# Side-chain swaps in a nanobody directed at a CheX-like domain

A helical methionine of the target, flanked by other hydrophobic side chains and neighbouring strands, marked the site explored here. The target was a chemotaxis phosphatase CheX-like domain-containing protein from Opitutae, possibly a single domain of it, and the binder was a 115-residue nanobody. All structures and binding effects described here were predicted rather than measured.

Target sequence: MDNADNPDSGLFAASVGFAGELNGVCYLFISDQFAYYISNRIIDTPIDKPDIDSVRDVCGELANMFAGTFKNALADMGLPSTLTIPTVIQGKRMAISTASTSLQTRYAFEVDSHSIYADLLLAEN

Starting nanobody: QVQLVESGGALVQPGGSLRLSCAASGFTISGTIMRWYRQAPGKEREWVAGMIVGTSITSYEDSVKGRFTISRDDARNTVYLQMNSLKPEDTAVYYCNVFYPPEYWGQGTQVTVSS

Predicted complex (target, then binder):
């Protein structure tokens, strides 16, 4: 995954694992541009640029919200799970390498005219 | 645009069978969570059955286990609910649901089990 808004700039990858009746990982990919944009929208005080730690925290919370909706969907059908603490990394080009048996799917949605991608990887037994 | 269209609801006698269909468009069902819910008059909507499409994982609400079967046809991008040994308490509007953030719902199909 690269930064679709600006291929020469970085992006954040936020991940949350889940474990229970089935195991998996959710990845949320967020361009640098959008990460700073949404962080400014969340922060109550006006600032020119949020610090990197604040941006990482916001990315982690977004990943938690996405994973939480997936967790709730599974729990509704009797498949409860536990979420891990988010892991957030930053880079220019990132690829997720998985074992060949993983089921992988991508969800796409839009926030304030930005496309956001979330990958769900499931471990099959 | 994501869309779910249910069909197959009918009036049927107790002990009868029906198969509901949920045709999906605007996305591929593989890798999604597809679910059936139902809502009887004056009651809250309840989950009935679900599957993680692309895996062997299916799950059922206790009162329908052994009577209802969820299945799919990937070529038709469609999920089914086979309902056997129907009882009057199965009377409800049945809704198809997909977890494909956000969640999407169909409009529902009426199932009536009556003498």
């Amino acid at each position: 995954m690269d930064n679709a808004d600006n291929p020469d700039s970085g992006l954040f990858a936020a991940s949350v694992g889940f474990a229970g009746e089935l195991n998996g990982v959710c990845y949320l990919f967020i361009s640098d541009q959008f990460a700073y944009y949404i962080s400014n929208r969340i922060i109550d005080t006006p600032i020119d640029k949020p610090d990197i730690d604040s941006v990482r925290d916001v990315c982690g919370e977004l990943a938690n919200m996405f994973a939480g909706t997936f967790k709730n969907a599974l729990a509704d059908m009797g498949l409860p799970s536990t979420l891990t603490i988010p892991t957030v990394i930053q880079g220019k080009r990132m690829a997720i390498s998985t074992a060949s048996t993983s089921l992988q799917t991508r969800y796409a949605f839009e926030v304030d005219s930005h496309s956001i991608y979330a990958d769900l990887l499931l471990a099959e037994n | 645009q994501v869309q779910l269209v249910e069909s197959g609801g009918a009036l049927v006698q107790p002990g009868g069978s029906l198969r509901l269909s949920c045709a999906a468009s605007g996305f591929t069902i593989s890798g999604t969570i597809m679910r059936w819910y139902r809502q009887a008059p004056g009651k809250e909507r309840e989950w009935v059955a679900g599957m993680i499409v692309g895996t062997s994982i299916t799950s059922y609400e206790d009162s329908v286990k052994g009577r209802f079967t969820i299945s799919r046809d990937d070529a038709r991008n469609t999920v089914y609910l086979q309902m056997n040994s129907l009882k009057p308490e199965d009377t409800a509007v049945y809704y198809c649901n997909v977890f494909y953030p956000p969640e999407y719902w169909g409009q529902g199909t009426q199932v009536t089990v009556s003498s």

Numbering ran sequentially along each chain, not by an antibody scheme. At the outset, binder R35, W47 and S59 surrounded that methionine, target M77, while CDR3 lay against target F66, T69, F70, A73 and Y107. Each mutant was built from and compared with the reference, the best design up to that point. All swaps were in the binder.

## 1. Positions 51 and 54

The first mutant swapped M to K at position 51 and G to Y at position 54, in CDR2. The old residues had only grazed target M77 and L103, respectively. The predicted effect on affinity was detrimental. No reliable pose emerged, and such faint original contacts did not explain why.

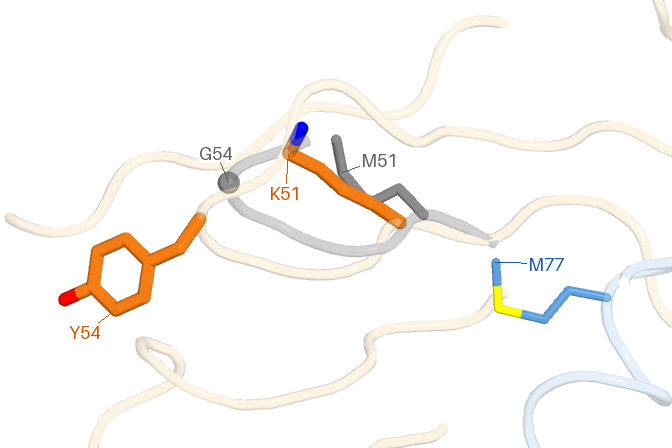
The swaps at 51 and 54 with target M77, showing old side chains in gray, new ones in orange and target residues in blue. Each close-up shows one of several predicted models, with close polar atoms joined by dashes; the text follows the consensus of the predictions, so the two can differ.

## 2. Positions 32 and 100

T to M at position 32 in CDR1 accompanied Y to V at position 100 in CDR3. The threonine had brushed target Y107, and the tyrosine had packed against it. The mutant showed poorer predicted binding. It could not be placed with confidence, and neither swap could be singled out.

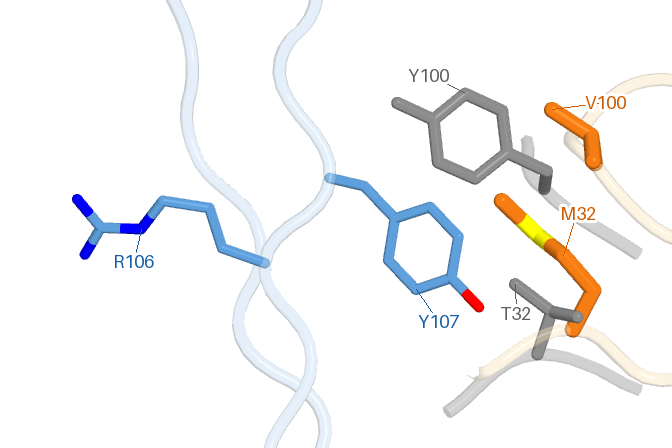
The swaps at 32 and 100 with target R106 and Y107.

## 3. Positions 33 and 99

I to L at position 33 was paired with F to N at position 99. I33 had rested on target F70 and L74, and F99 on target T69, F70 and A73. Compared with the reference, the pair was predicted to reduce affinity. The pose was uncertain; a small polar amide was plausibly a poor substitute for a ring on this largely nonpolar helix face.

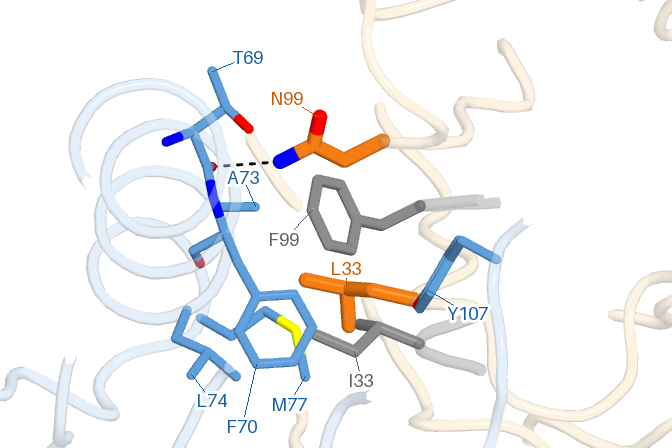
The swaps at 33 and 99 with target T69, F70, A73 and L74.

## 4. Positions 33 and 50

This mutant carried I to S at position 33 and G to Y at position 50. The isoleucine had covered target F70 and L74, while the glycine had scarcely reached target M77. Affinity was estimated to be lower than that of the reference. No dependable pose resulted. Serine may have removed hydrophobic packing, or tyrosine may have crowded the methionine.

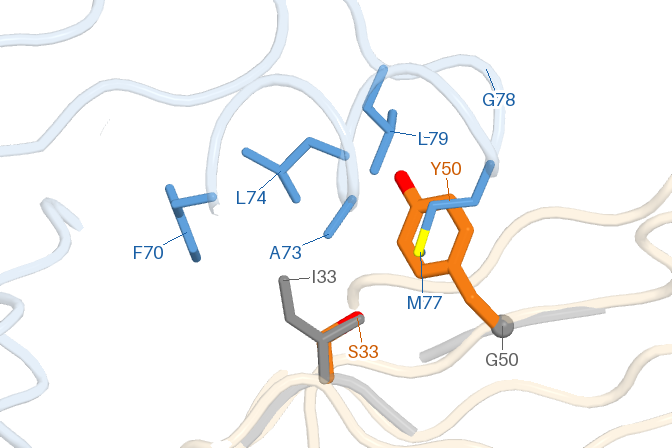
The swaps at 33 and 50, laid onto the earlier pose, with target F70, L74 and M77.

## 5. Positions 59 and 100

S to R at position 59 came with Y to N at position 100. S59 had packed on target M77 and hydrogen-bonded to its backbone, and Y100 had leaned on target Y107. The computed effect on affinity was beneficial, and this mutant became the reference. R59 gave up the hydrogen bond but spanned target M77 and L79, while N100 still met Y107. Arginine's long aliphatic stem may have suited that patch, although the swaps were not tested apart.

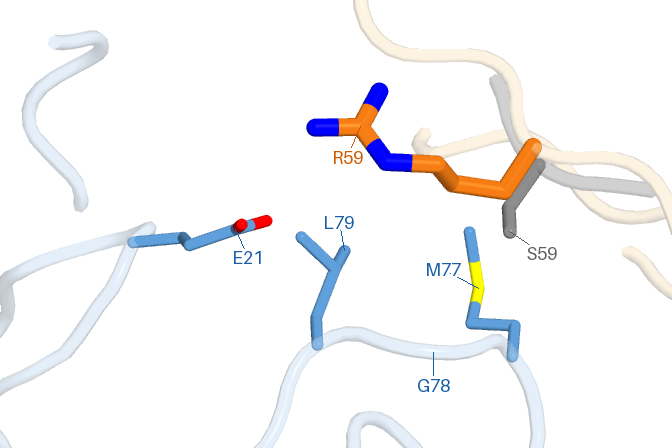
S to R at position 59 with target E21, M77, G78 and L79.

## 6. Positions 51 and 59

M to Y at position 51 was combined with R to F at position 59. M51 had lightly touched target M77, and R59 had lain across M77 and L79. The mutant showed far poorer modelled binding. Its placement was unresolved. A rigid ring may not have followed arginine's path, or the bulk at 51 may have distorted CDR2.

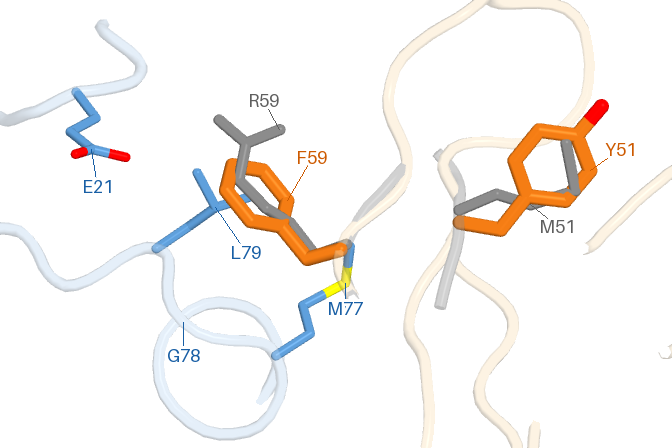
The swaps at 51 and 59, laid onto the earlier pose, with target E21, M77 and L79.

## 7. Positions 57 and 100

The next swaps were I to E at position 57 and N to D at position 100. I57 had packed on target L22 and E124, and N100 on target Y107. Together they were predicted to reduce affinity sharply. No trustworthy pose was found. Both added negative charge, and a glutamate at 57 would probably have been repelled by target E124.

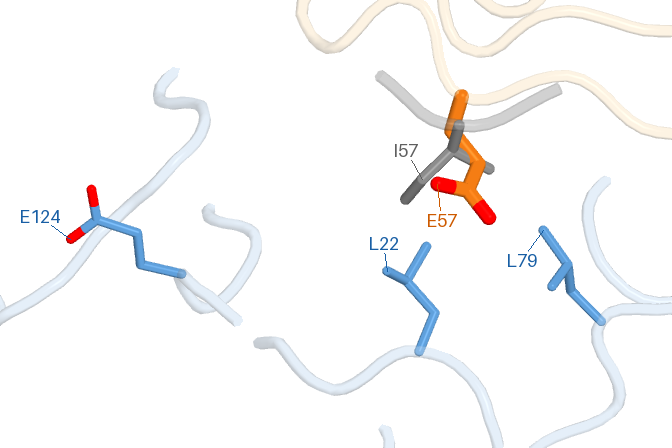
I to E at position 57 with target L22, L79 and E124.

## 8. Positions 56 and 59

S to R at position 56 joined R to L at position 59. S56 had hydrogen-bonded to target E124 through both backbone and side chain, and R59 had covered target M77 and L79. The mutant's affinity was estimated to be far below the reference's. With no credible pose, the cause stayed open: arginine may have been too large at 56, or leucine too short and uncharged at 59.

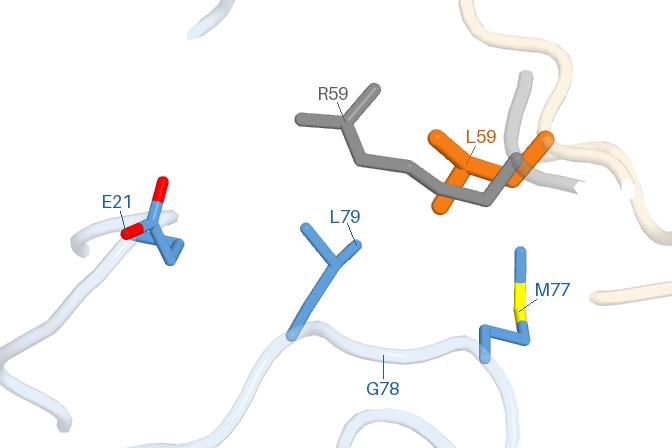
R to L at position 59 with target E21, M77 and L79.

## 9. Positions 56 and 57

S to F at position 56 was made alongside I to L at position 57. The serine had bonded to target E124, and the isoleucine had contacted target L22 and E124. The expected effect on affinity was strongly detrimental. The model settled on no clear pose. A large nonpolar ring beside a carboxylate was a plausible cause, though leucine's different branching could also have mattered.

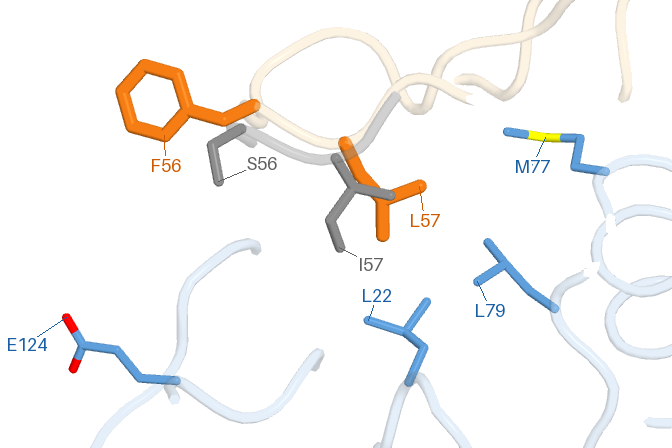
The swaps at 56 and 57 with target L22, L79 and E124.

## 10. Position 52

A single swap, I to F at position 52, replaced a CDR2 side chain that had nestled against target L74 and L122. The mutant showed much poorer predicted binding. It lacked a reliable pose. Because both residues are hydrophobic, size or shape was the likelier problem, suggesting little room for a ring.

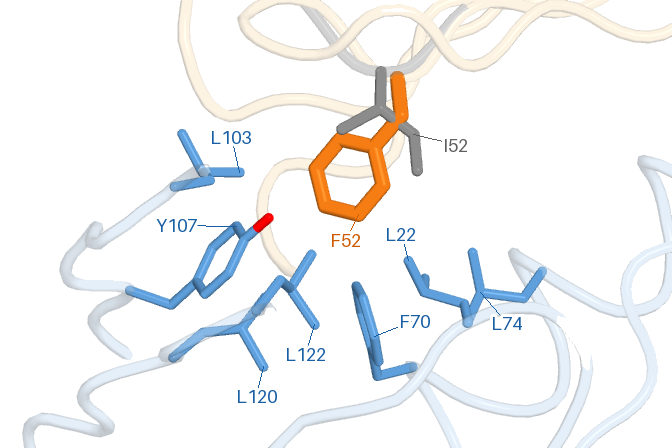
I to F at position 52 with target L22, F70, L74 and L122.

## 11. Positions 32 and 103

T to S at position 32 was coupled with E to D at position 103, in CDR3. Neither old residue had consistently touched the target in the reference. The pair was predicted to enhance affinity and was carried forward.

S32 just reached target T105, and D103 made no lasting contact. The backbone hydrogen bond of binder G31 moved from target Y107 to T105. Binder I57 gained target L79 and F99 gained Y107, while R35 lost its packing and hydrogen bond with A73. A subtle reseating may have helped, but the swapped residues' own contacts explained little.

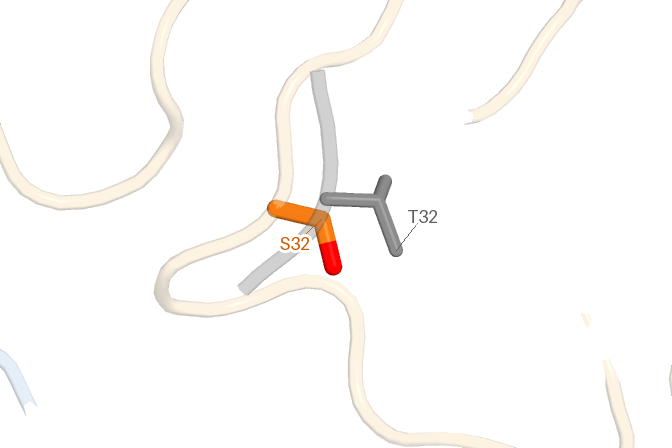
T to S at position 32, with no target residue close enough to be drawn.

## 12. Position 32

S to R at position 32 was made alone, replacing the serine that had skimmed target T105. Affinity was estimated to be higher than that of the reference, which this mutant replaced. R32 packed on target T105 and Y107 and hydrogen-bonded to the backbone of R106, although binder I57 lost L79. Arginine apparently offered both the length to lie along this strand and a donor for its backbone.

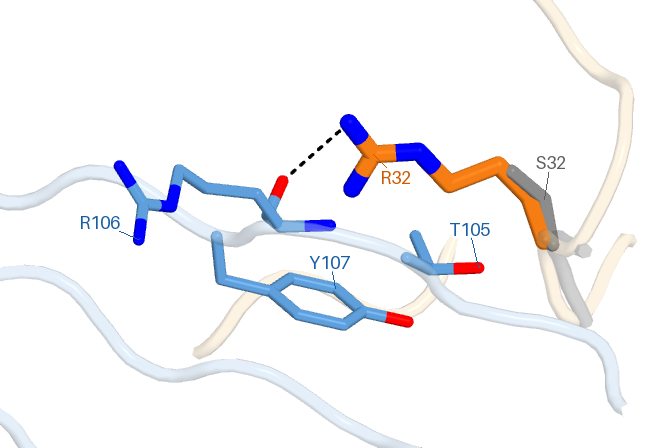
S to R at position 32 with target T105, R106 and Y107.

## 13. Positions 31 and 99

G to N at position 31 accompanied F to K at position 99. The backbone of G31 had bonded to target T105, and F99 had packed on target F66, T69, F70, A73 and Y107. The predicted effect on affinity was severely detrimental. No firm pose remained. Lysine may have buried a charge in an aromatic patch, or asparagine may have disturbed a backbone conformation that glycine allowed.

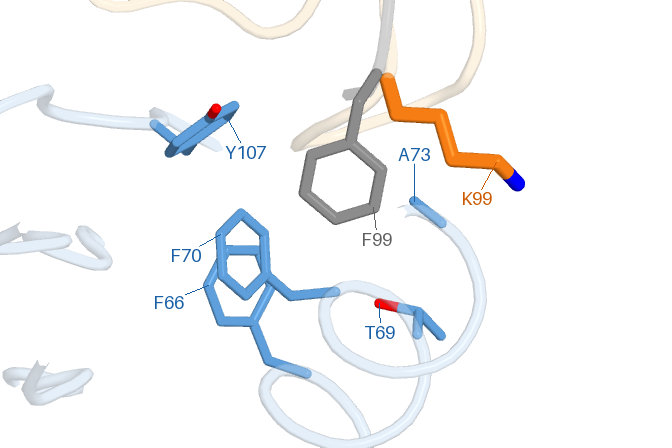
F to K at position 99, laid onto the earlier pose, with target F66, T69, F70, A73 and Y107.

## 14. Positions 56 and 99

This mutant combined S to N at position 56 with F to I at position 99. S56 had bonded to target E124, and F99 had bridged the target's helix and Y107. It showed far poorer computed binding.

I99 retained only target F70 and A73, N56 had no persistent contact, and binder T55 left E124. Binder I33 regained target L74, and R35 regained A73 and a salt bridge with D76, evidently without compensating. Isoleucine seemed too small to replace the ring, though the swap at 56 may have contributed.

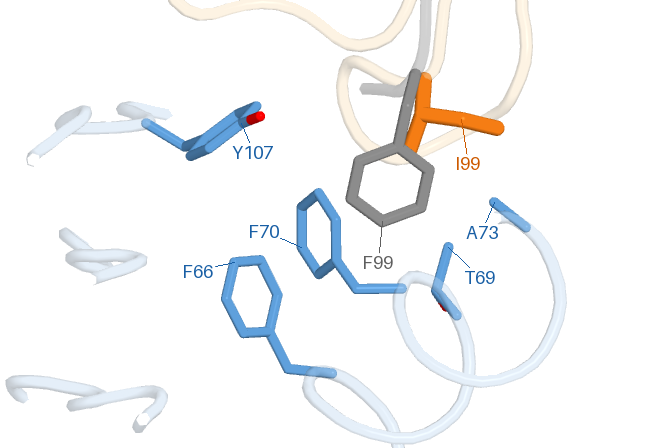
F to I at position 99 with target F66, T69, F70, A73 and Y107.

## 15. Position 35

R to Y at position 35 altered a CDR1 residue that had packed on target M77. Relative to the reference, the swap was predicted to reduce affinity. Y35 also packed on M77, so the contacts did not explain the decline. Losing a positive charge near target D76 was one possibility, although the reference had no steady salt bridge there.

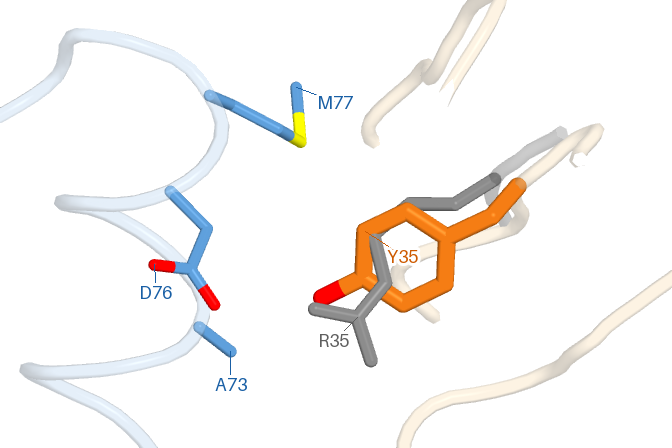
R to Y at position 35 with target A73, D76 and M77.

## 16. Position 56

S to G at position 56 removed the side chain of the residue hydrogen-bonded to target E124. Affinity was estimated to be close to that of the reference, which was retained. G56 made no stable contact, and binder T55 and I57 also let go of E124. These interactions therefore appeared dispensable, so earlier declines involving position 56 more likely reflected the incoming side chain or the accompanying swap.

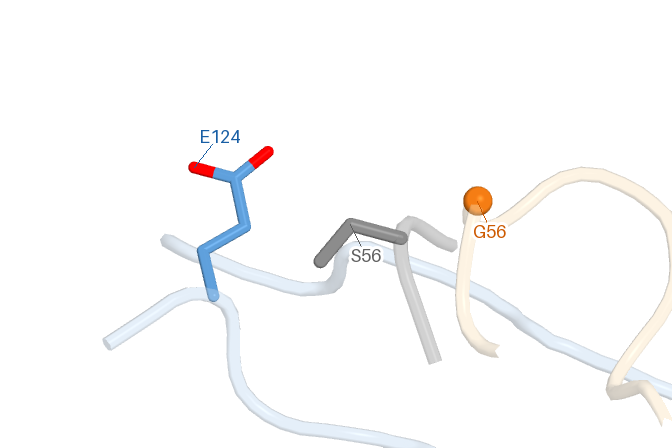
S to G at position 56 with target E124.

## 17. Positions 31 and 52

G to N at position 31 was paired with I to T at position 52. G31 had bonded through its backbone to target T105, while I52 had by now only light contact with target L22, L74 and L122. The modelled effect on affinity was strongly detrimental. The pose was again indeterminate. Asparagine at 31 was shared with mutant 13, but a polar threonine among leucines could equally have been responsible.

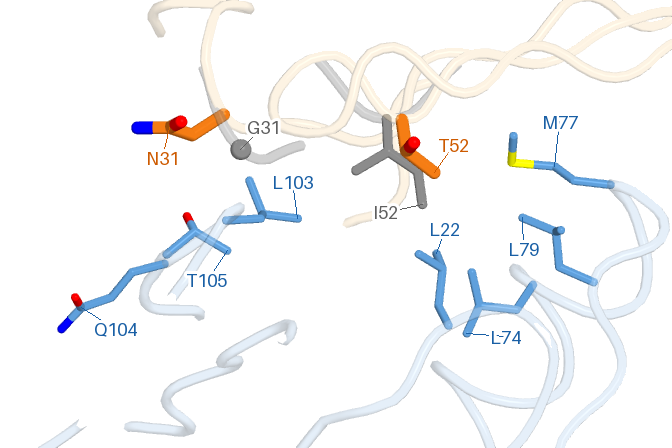
The swaps at 31 and 52 with target L22, L74, L103 and T105.

## 18. Positions 33 and 101

I to L at position 33 came with P to I at position 101. I33 had packed on target F70, and P101 on target F66 and T69. The mutant showed better predicted binding and became the reference. L33 kept F70 and added target M77, while I101 retained the proline's partners. Either swap might have improved hydrophobic fit. The tolerance of leucine here also pointed to the asparagine at 99 in mutant 3, although the backgrounds differed.

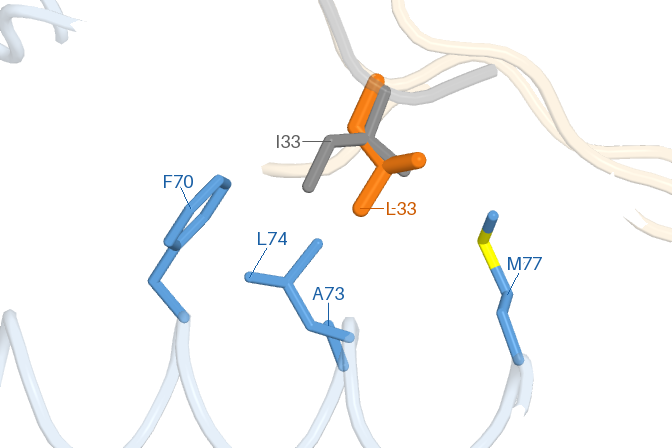
I to L at position 33 with target F70, A73, L74 and M77.

## What the target favored

Mutant 18 was the best design overall, with a confidently modelled interface and far better predicted binding than the start. It carried R32, L33, R59, N100, I101 and D103, and in this model R59 also formed a salt bridge with target E21.

Final nanobody: QVQLVESGGALVQPGGSLRLSCAASGFTISGRLMRWYRQAPGKEREWVAGMIVGTSITRYEDSVKGRFTISRDDARNTVYLQMNSLKPEDTAVYYCNVFNIPDYWGQGTQVTVSS

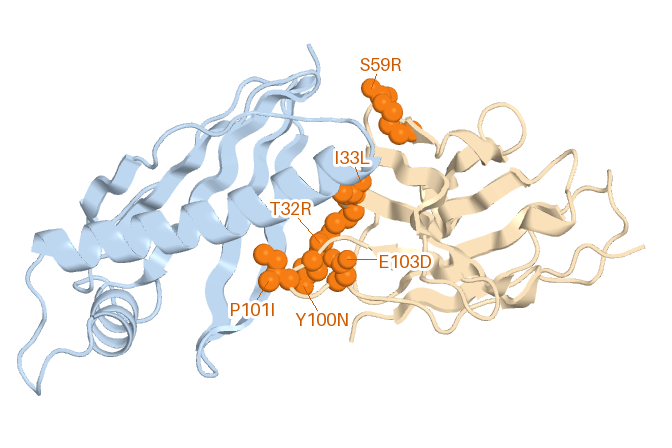
The final complex, with the target in pale blue, the binder in pale orange and side chains differing from the start as orange spheres.

The predictions favored hydrophobic coverage of the target's helical face. A phenylalanine at binder position 99 spanned target F66, T69, F70, A73 and Y107, supported by aliphatic residues at 33 and 101. Binder L33, R35, W47 and R59 enclosed target M77, and isoleucines at 52 and 57 met target L22.

Arginines suited the margins: at 32 along target T105 to Y107, at 35 in preference to tyrosine, and at 59 between target L79 and E21. Position 56 accepted serine or glycine, and its bonds to target E124 appeared optional.

Single swaps argued against an aromatic ring at 52 or 35. Less conclusively, paired swaps argued against replacing F99 or G31, adding bulk at 50, 54 or 56, changing M51, placing an acid at 57, or putting small polar residues at 33 or 52.